Side-chain replacements in a nanobody designed against Lmo1110

The target is the Lmo1110 protein from the Terrabacteria group, possibly a single domain of it.

Target sequence: MSGLTAELYELGFNCGIELEIYIQDTGIYTSLIIEGFRKGVDEPYQYDFYKQTFYPHYPNKVTVYGEHLRPSQLIERVERYFINRKKYMSERRNNT

Starting nanobody, numbered sequentially: EVQLVESGGGLVQAGGSLRLSCVASGIDLRFKDMAWYRQPPGNERDWVATIFFDNANYADSVKGRFTVSRDNAKNTLYLQMNSLEPEDTATYYCWDTKREIWGQGTLVTVSS

The predicted pose of the binder on its target:
């Protein structure tokens, strides 16, 4: 298990393909996706981080949170996503 | 560098079947969010089907007649179309949802 895979696991992601696909289901119809890609076998991986919404009977939608991120940038961006989501969920409860 | 190429379209009589293919290059289709759309003559593109991970989802107009699948070994997305009707006449496009990339399309004509 790579260091990146271990860090993403601690952030709640499951590994689909090591260094290339990580997923976390965040709701009934929403998932967070991390995709790794490289230009060639000797090139470093870069990562895209996005949300996918997949309601039945409708086309899927994608919201991109980051593209072409190096591993450290990816981890920082994912951590910021969860900090912001936690603030949003707390504000919803406080306004009820 | 990512390319999607559709094929398998043609002329078919109503009630017939066709299988469309979409060959991908520059991207591995495993686990990717891929879709089929169609554009009837003189109309807007309509969503047909989506596949991602182990899930498939269909427009109501094609549910039960069309099946989306993928062959990871060939890096190819398929659309099996059965019980075709004249209103299924359209140019069919393969679509990568995250990258927002279209293929060039393949024409399906269903005659009565």
């Amino acid at each position: 298990m790579s260091g990146l895979t271990a860090e993403l696991y601690e952030l709640g992601f499951n590994c689909g393909i090591e260094l290339e696909i990580y997923i976390q289901d965040t709701g009934i119809y929403t998932s967070l996706i991390i995709e790794g890609f490289r230009k060639g076998v000797d090139e470093p991986y870069q990562y895209d981080f996005y949300k996918q919404t997949f309601y039945p009977h409708y086309p899927n939608k994608v919201t991109v949170y980051g593209e072409h991120l190096r591993p450290s940038q990816l981890i920082e961006r994912v951590e910021r996503y969860f900090i912001n989501r936690k603030k949003y969920m707390s504000e919803r409860r406080n306004n009820t | 560098e990512v390319q999607l190429v559709e094929s398998g379209g043609g002329l078919v009589q109503a009630g017939g079947s066709l299988r469309l293919s979409c060959v991908a290059s520059g991207i591995d289709l495993r686990f990717k969010d891929m879709a089929w759309y169609r554009q009837p003559p003189g109309n807007e593109r309509d969503w047909v089907a989506t596949i991602f991970f182990d899930n498939a989802n269909y427009a109501d107009s094609v549910k039960g007649r069309f099946t989306v699948s993928r062959d990871n070994a060939k890096n190819t997305l398929y659309l099996q179309m059965n019980s075709l009707e004249p209103e299924d006449t359209a140019t069919y496009y393969c679509w990568d949802t995250k990258r927002e990339i279209w293929g060039q399309g393949t024409l399906v004509t269903v005659s009565s």

All structures and binding outcomes described here are computed, and none comes from an experiment.

The first mutant combines Phe53Ile in CDR2 with Lys98Asn in CDR3. Phe53 rests on target Ile23, while Lys98 lies against target Asp48 and Tyr50 and forms salt bridges with Asp48 and Glu67. The predicted effect is strongly negative, and no reliable bound arrangement emerges. Removing a positive charge from an acidic site is a plausible cause, although the two replacements cannot be separated. The starting design remains the running best.

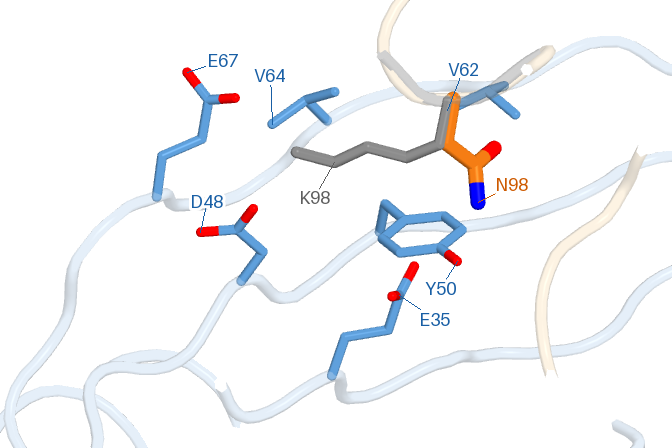
Lys98Asn laid onto the earlier pose near target Asp48, Tyr50 and Glu67, with the old side chain gray, the new one orange and target residues blue. The close-ups each come from a single predicted structure, whose polar contacts are dashed; some don't hold up in repeat predictions, and the text doesn't count them.

Phe53Lys, made alone, exchanges the ring on target Ile23 for a flexible, positively charged chain. This is expected to enhance affinity. Lys53 forms a salt bridge with target Asp25, a partner the phenyl ring could not use, which probably accounts for the gain. Elsewhere, binder Phe31 reaches target Ile23, binder Thr97 meets target Val62, and binder Phe52 leaves target Phe54. A close approach of like charges, binder Asp28 and target Glu20, also disappears. This mutant becomes the running best.

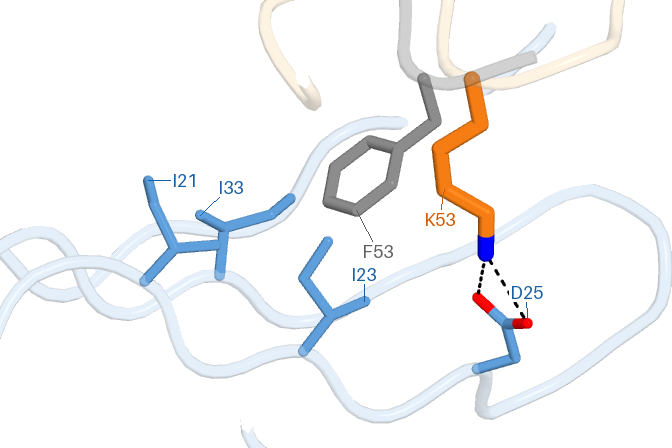
Phe53Lys with target Ile21, Ile23, Asp25 and Ile33.

Ala56Leu enlarges a CDR2 residue that only grazes target Phe54. The replacement is predicted to weaken binding greatly, leaving no dependable model of the complex. So marginal a contact does not explain the result; leucine may disturb the loop that positions the neighboring binder residues. Ala56 is kept.

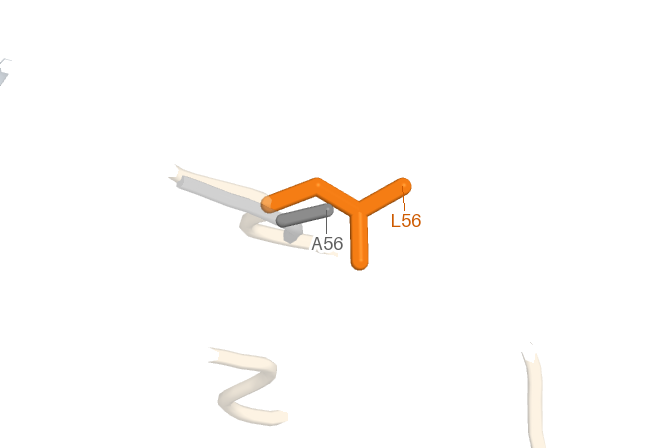
Ala56Leu laid onto the earlier pose, with no target residue near enough to be drawn.

The next mutant pairs Phe31Ala in CDR1 with Thr97Ser in CDR3. Phe31 covers target Gly16, Ile17, Ile21 and Ile23, and Thr97 touches target Val62. A large reduction in affinity is expected, and the nanobody cannot be placed with confidence. Both replacements remove nonpolar surface. The lost ring seems the greater sacrifice, but neither is tested alone, and neither is carried forward.

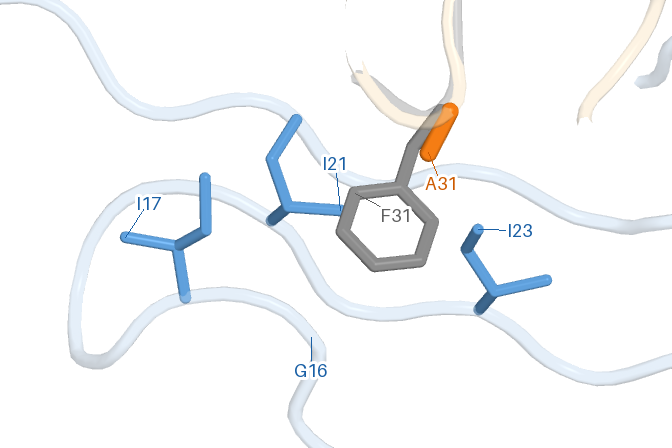
Phe31Ala laid onto the earlier pose beside target Gly16, Ile17, Ile21 and Ile23.

Phe31Tyr adds a hydroxyl to the ring that lies across this same glycine and isoleucine patch. Predicted binding is essentially unchanged. Tyr31 covers the same target residues, suggesting that the aromatic ring does the work and the hydroxyl is merely accommodated. The running best retains Phe31.

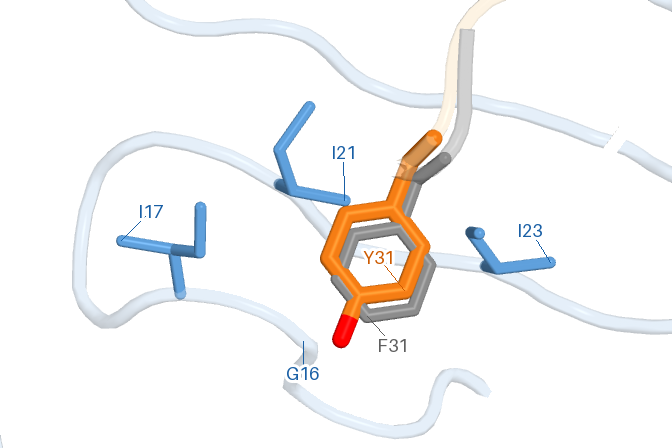
Phe31Tyr against target Gly16, Ile17, Ile21 and Ile23.

In CDR2, Phe52Val shortens a side chain that now sits against target Ser31, Ile33 and Gln52. The predicted effect is severely negative, with no credible docking of the mutant. Valine is also hydrophobic, but it probably lacks the reach and broad face needed to span these strand residues. Phe52 stays.

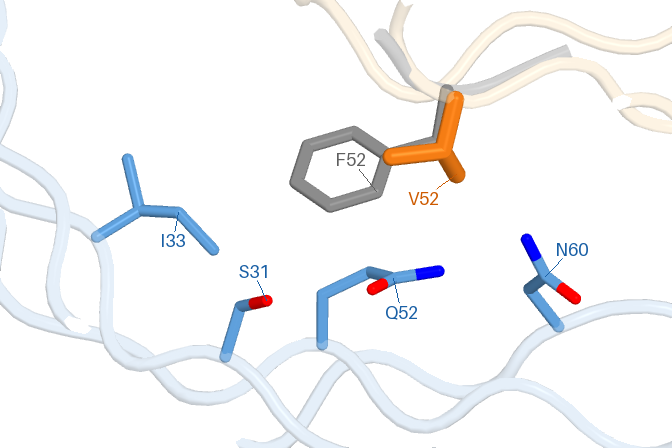
Phe52Val laid onto the earlier pose near target Ser31, Ile33, Gln52 and Asn60.

Phe31Tyr is next combined with Glu100Gln in CDR3. Phe31 occupies the patch around target Ile17 and Ile21, whereas Glu100 has no persistent partner on the target. The predicted effect is neutral. Tyr31 again preserves the ring's contacts, and Gln100 remains unengaged. Since tyrosine alone also makes little difference, the charge at binder position 100 appears unimportant. Neither replacement is adopted.

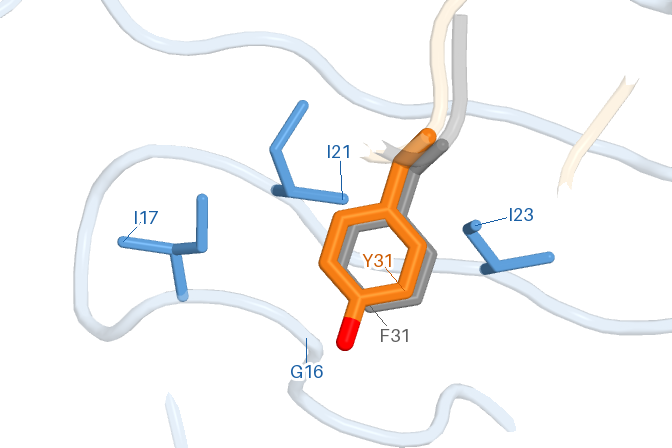
Phe31Tyr, from the double mutant, with target Gly16, Ile17, Ile21 and Ile23.

Asn57Glu alters a CDR2 residue that lies against target Phe54 and Pro56 and hydrogen-bonds to the backbone of target Tyr55, His57 and Tyr58. The mutant is expected to have reduced affinity. Glu57 keeps the packing but bonds only to the His57 backbone, and binder Asp33 loses its hydrogen bond to target Gln52. An asparagine amide can both donate and accept hydrogen bonds, whereas the longer carboxylate only accepts, which likely suits this loop less well. Asn57 is retained.

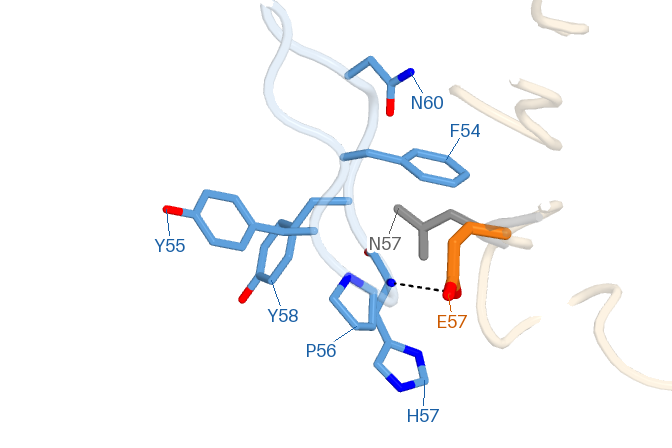
Asn57Glu beside the target loop containing Phe54, Tyr55, Pro56, His57 and Tyr58.

Thr50Ser removes a methyl group from a CDR2 residue in contact with target Asn60. Here the predicted effect is positive. Ser50 touches the same asparagine, so the contacts offer no clear explanation, although a smaller side chain might let the surrounding surfaces settle more comfortably. Ser50 joins Lys53 in the running best.

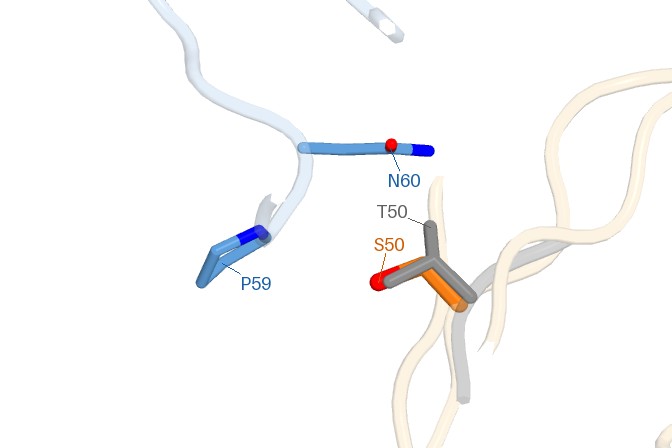
Thr50Ser next to target Pro59 and Asn60.

Lys98Arg keeps the positive charge of a residue that bridges to target Asp48 and Glu67 and lies along Asp48, Tyr50 and Val62. It is predicted to weaken binding. Arg98 preserves the salt bridges and the Tyr50 contact, but packs against target Val64 in place of Asp48 and Val62. Charge alone therefore seems insufficient, and the slimmer lysine may fit the site better than a broad guanidinium group. Lys98 stays.

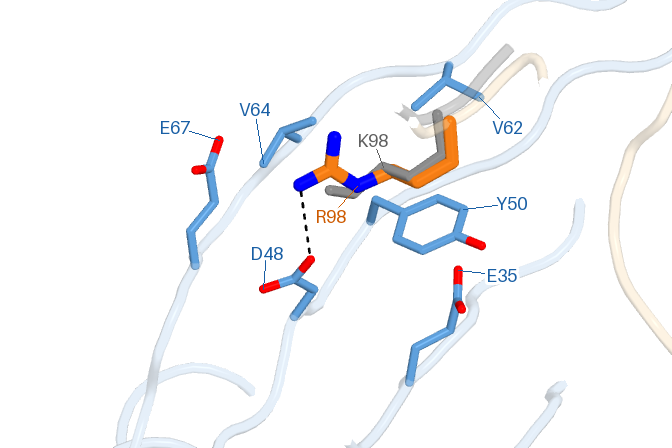
Lys98Arg among target Asp48, Tyr50, Val62, Val64 and Glu67.

In CDR1, Asp33Asn neutralizes a side chain that nestles against target Gln52 and Asn60 and hydrogen-bonds to both. Little change in affinity is expected. Asn33 reproduces these interactions, which suggests that the two neutral amides need a polar partner of suitable size more than a negative charge. The running best keeps Asp33.

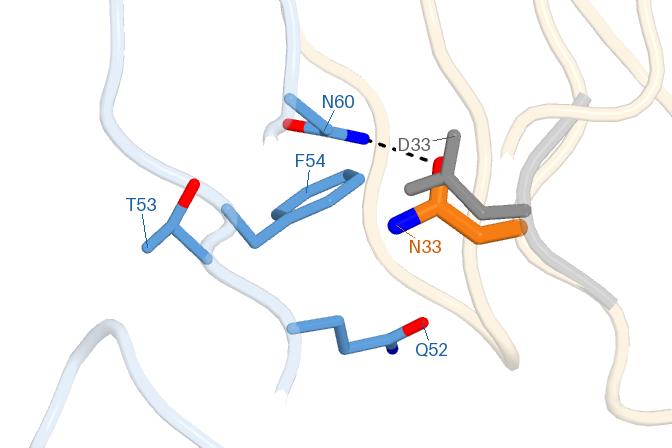
Asp33Asn with target Gln52, Thr53, Phe54 and Asn60.

Another mutant carries Lys32Arg in CDR1 and Ser50Trp in CDR2. Lys32 leans on target Glu35, and Ser50 on target Asn60. Together the replacements are predicted to weaken binding sharply, and no trustworthy complex is obtained. Crowding by tryptophan would agree with the preference for serine over threonine at this position, but a contribution from Arg32 cannot be excluded. Both are discarded.

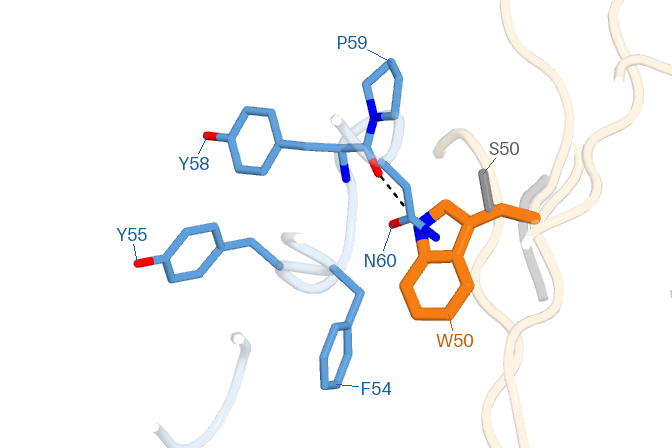
Ser50Trp near target Phe54, Tyr55, Tyr58, Pro59 and Asn60.

Arg99His changes the CDR3 residue that forms a salt bridge with target Glu35. The predicted effect on binding is negative. His99 still reaches Glu35, but through a hydrogen bond. Histidine is shorter and mostly uncharged at neutral pH, so the loss of the ion pair is the likely cost. Arg99 is kept.

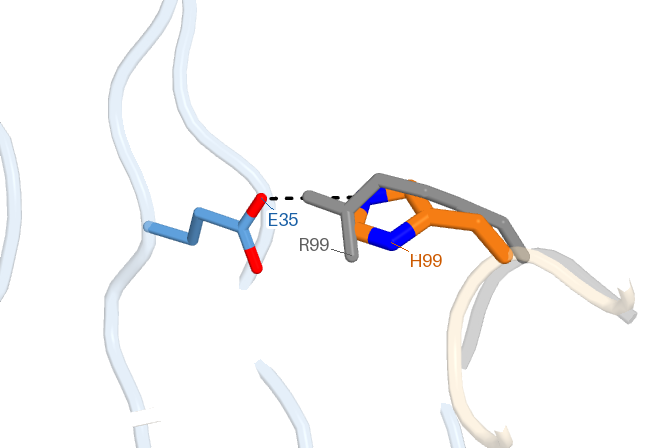
Arg99His facing target Glu35.

Asp28Thr in CDR1 and Asn55Arg in CDR2 replace two residues that have no lasting contact with the target. The combination is expected to enhance affinity. Arg55 lies against target Phe54 and hydrogen-bonds to the backbone of target Ile28, while Thr28 just brushes target Ile17. Binder Lys53 also gains contact with target Ile23, and binder Arg30 leaves Ile17. The reach of arginine offers a plausible explanation, although this mutant alone cannot divide the credit. Both replacements enter the running best.

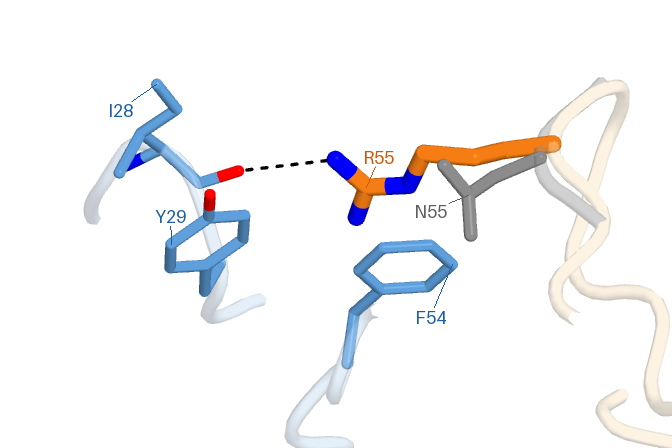
Asn55Arg with target Ile28, Tyr29 and Phe54.

Arg55Phe puts an aromatic ring in place of the arginine that touches target Phe54 and the Ile28 backbone. A large loss of affinity is predicted. Phe55 still meets Phe54, but its side chain cannot form the hydrogen bond, and a salt bridge gained between binder Lys32 and target Glu35 does not compensate. The position appears to need a polar tip as well as packing surface. Arg55 is retained.

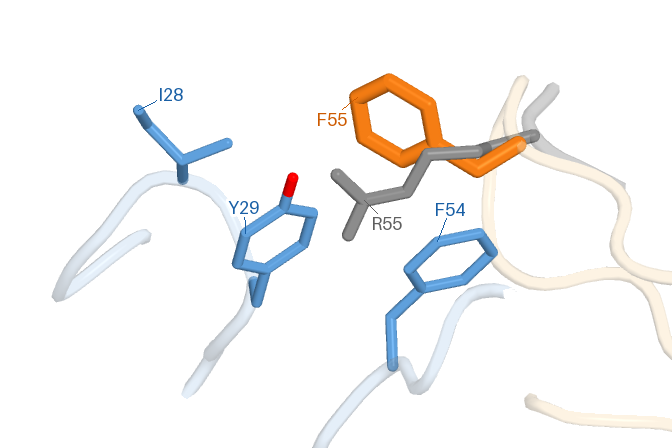
Arg55Phe beside target Ile28, Tyr29 and Phe54.

Phe31Arg and Asp33Asn are then made together in CDR1. Phe31 spans target Gly16, Ile17, Ile21 and Ile23, and Asp33 hydrogen-bonds to target Gln52 and Asn60. The predicted effect is strongly negative. Arg31 touches only Ile23, and Asn33 rests on Gln52 without either hydrogen bond, although binder Lys32 gains a salt bridge to target Glu35. Because Asp33Asn alone is tolerated in an earlier design, the charged arginine on a hydrophobic patch is the likelier cause. The running best is unchanged.

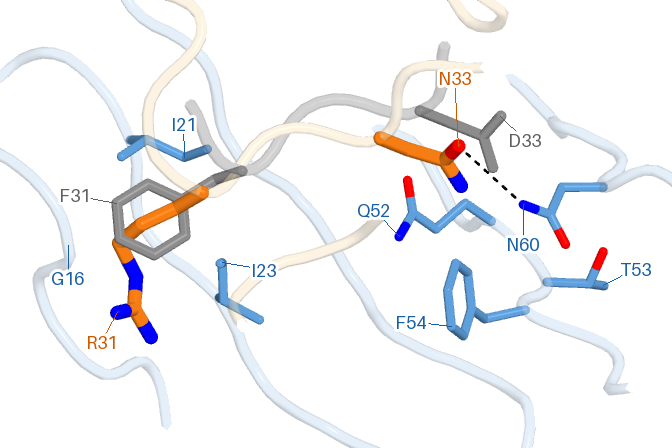
Phe31Arg and Asp33Asn with target Gly16, Ile21, Ile23, Gln52, Phe54 and Asn60.

Arg55Asn restores the starting residue at the position that engages target Phe54 and the Ile28 backbone, leaving binder Thr28 in place. This is predicted to weaken binding. Asn55 makes no bond to Ile28 and scarcely reaches Phe54. Binder Asn57 also loses contact with target Pro56, while binder Ser50 regains contact with target Asn60. The reversal supports a contribution from Arg55 itself, probably through its length and hydrogen bonding, and leaves the value of Thr28 unsettled. Arg55 stays.

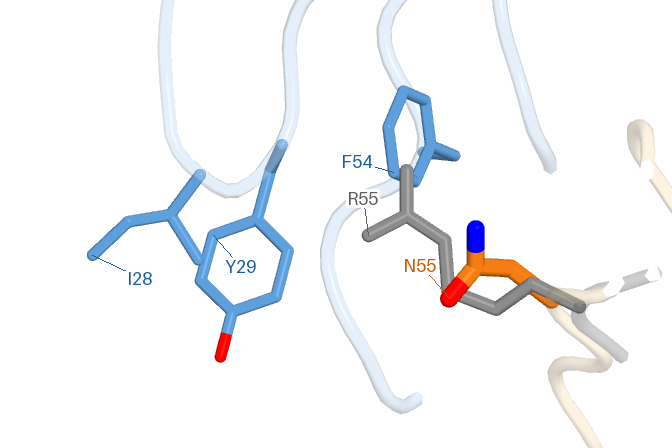
Arg55Asn near target Ile28, Tyr29 and Phe54.

The best design overall carries Asp28Thr, Thr50Ser, Phe53Lys and Asn55Arg. Its interface is modelled with confidence, and it is expected to bind much more strongly than the starting nanobody.

Final sequence: EVQLVESGGGLVQAGGSLRLSCVASGITLRFKDMAWYRQPPGNERDWVASIFKDRANYADSVKGRFTVSRDNAKNTLYLQMNSLEPEDTATYYCWDTKREIWGQGTLVTVSS

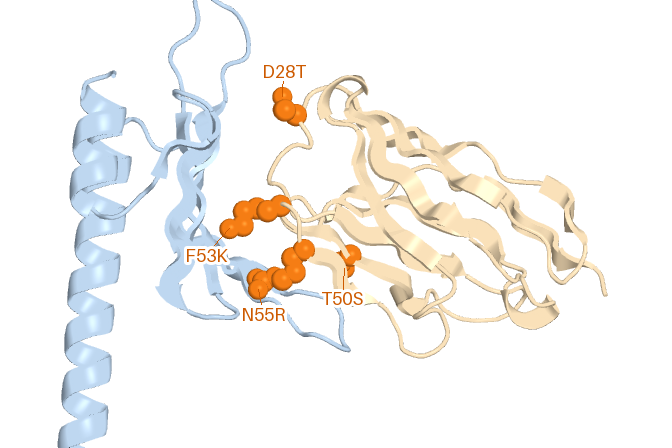
The final complex, with the target pale blue, the binder pale orange and side chains that differ from the start shown as orange spheres.

For this target, the predictions favor aromatic rings on the nonpolar strand surfaces. Phenylalanine or tyrosine at binder position 31 covers target Gly16, Ile17, Ile21 and Ile23, and binder Phe52 spans target Ser31, Ile33 and Gln52. They also favor positive charges facing the target's acidic residues: Lys53 at Asp25, Lys98 at Asp48 and Glu67, and Arg99 at Glu35, which binder Lys32 also touches.

Along the target's loops, the predictions favor well-matched hydrogen bonding. Binder Arg55 reaches the Ile28 backbone while lying on Phe54, binder Asn57 engages the backbone of Tyr55 and Tyr58, and aspartate or asparagine at position 33 serves target Gln52 and Asn60. Framework residues Trp47 and Asp60, never varied here, complete the modelled interface around target His57. Small residues are preferred at binder positions 50 and 56, serine and alanine respectively.

The predictions argue against shrinking Phe52, enlarging Ala56, placing glutamate at 57, or exchanging Arg55 for phenylalanine or asparagine. Even arginine for Lys98 and histidine for Arg99 are disfavored. Giving up the ring at 31 or adding bulk at 50 also looks unfavorable, though that evidence comes from double mutants.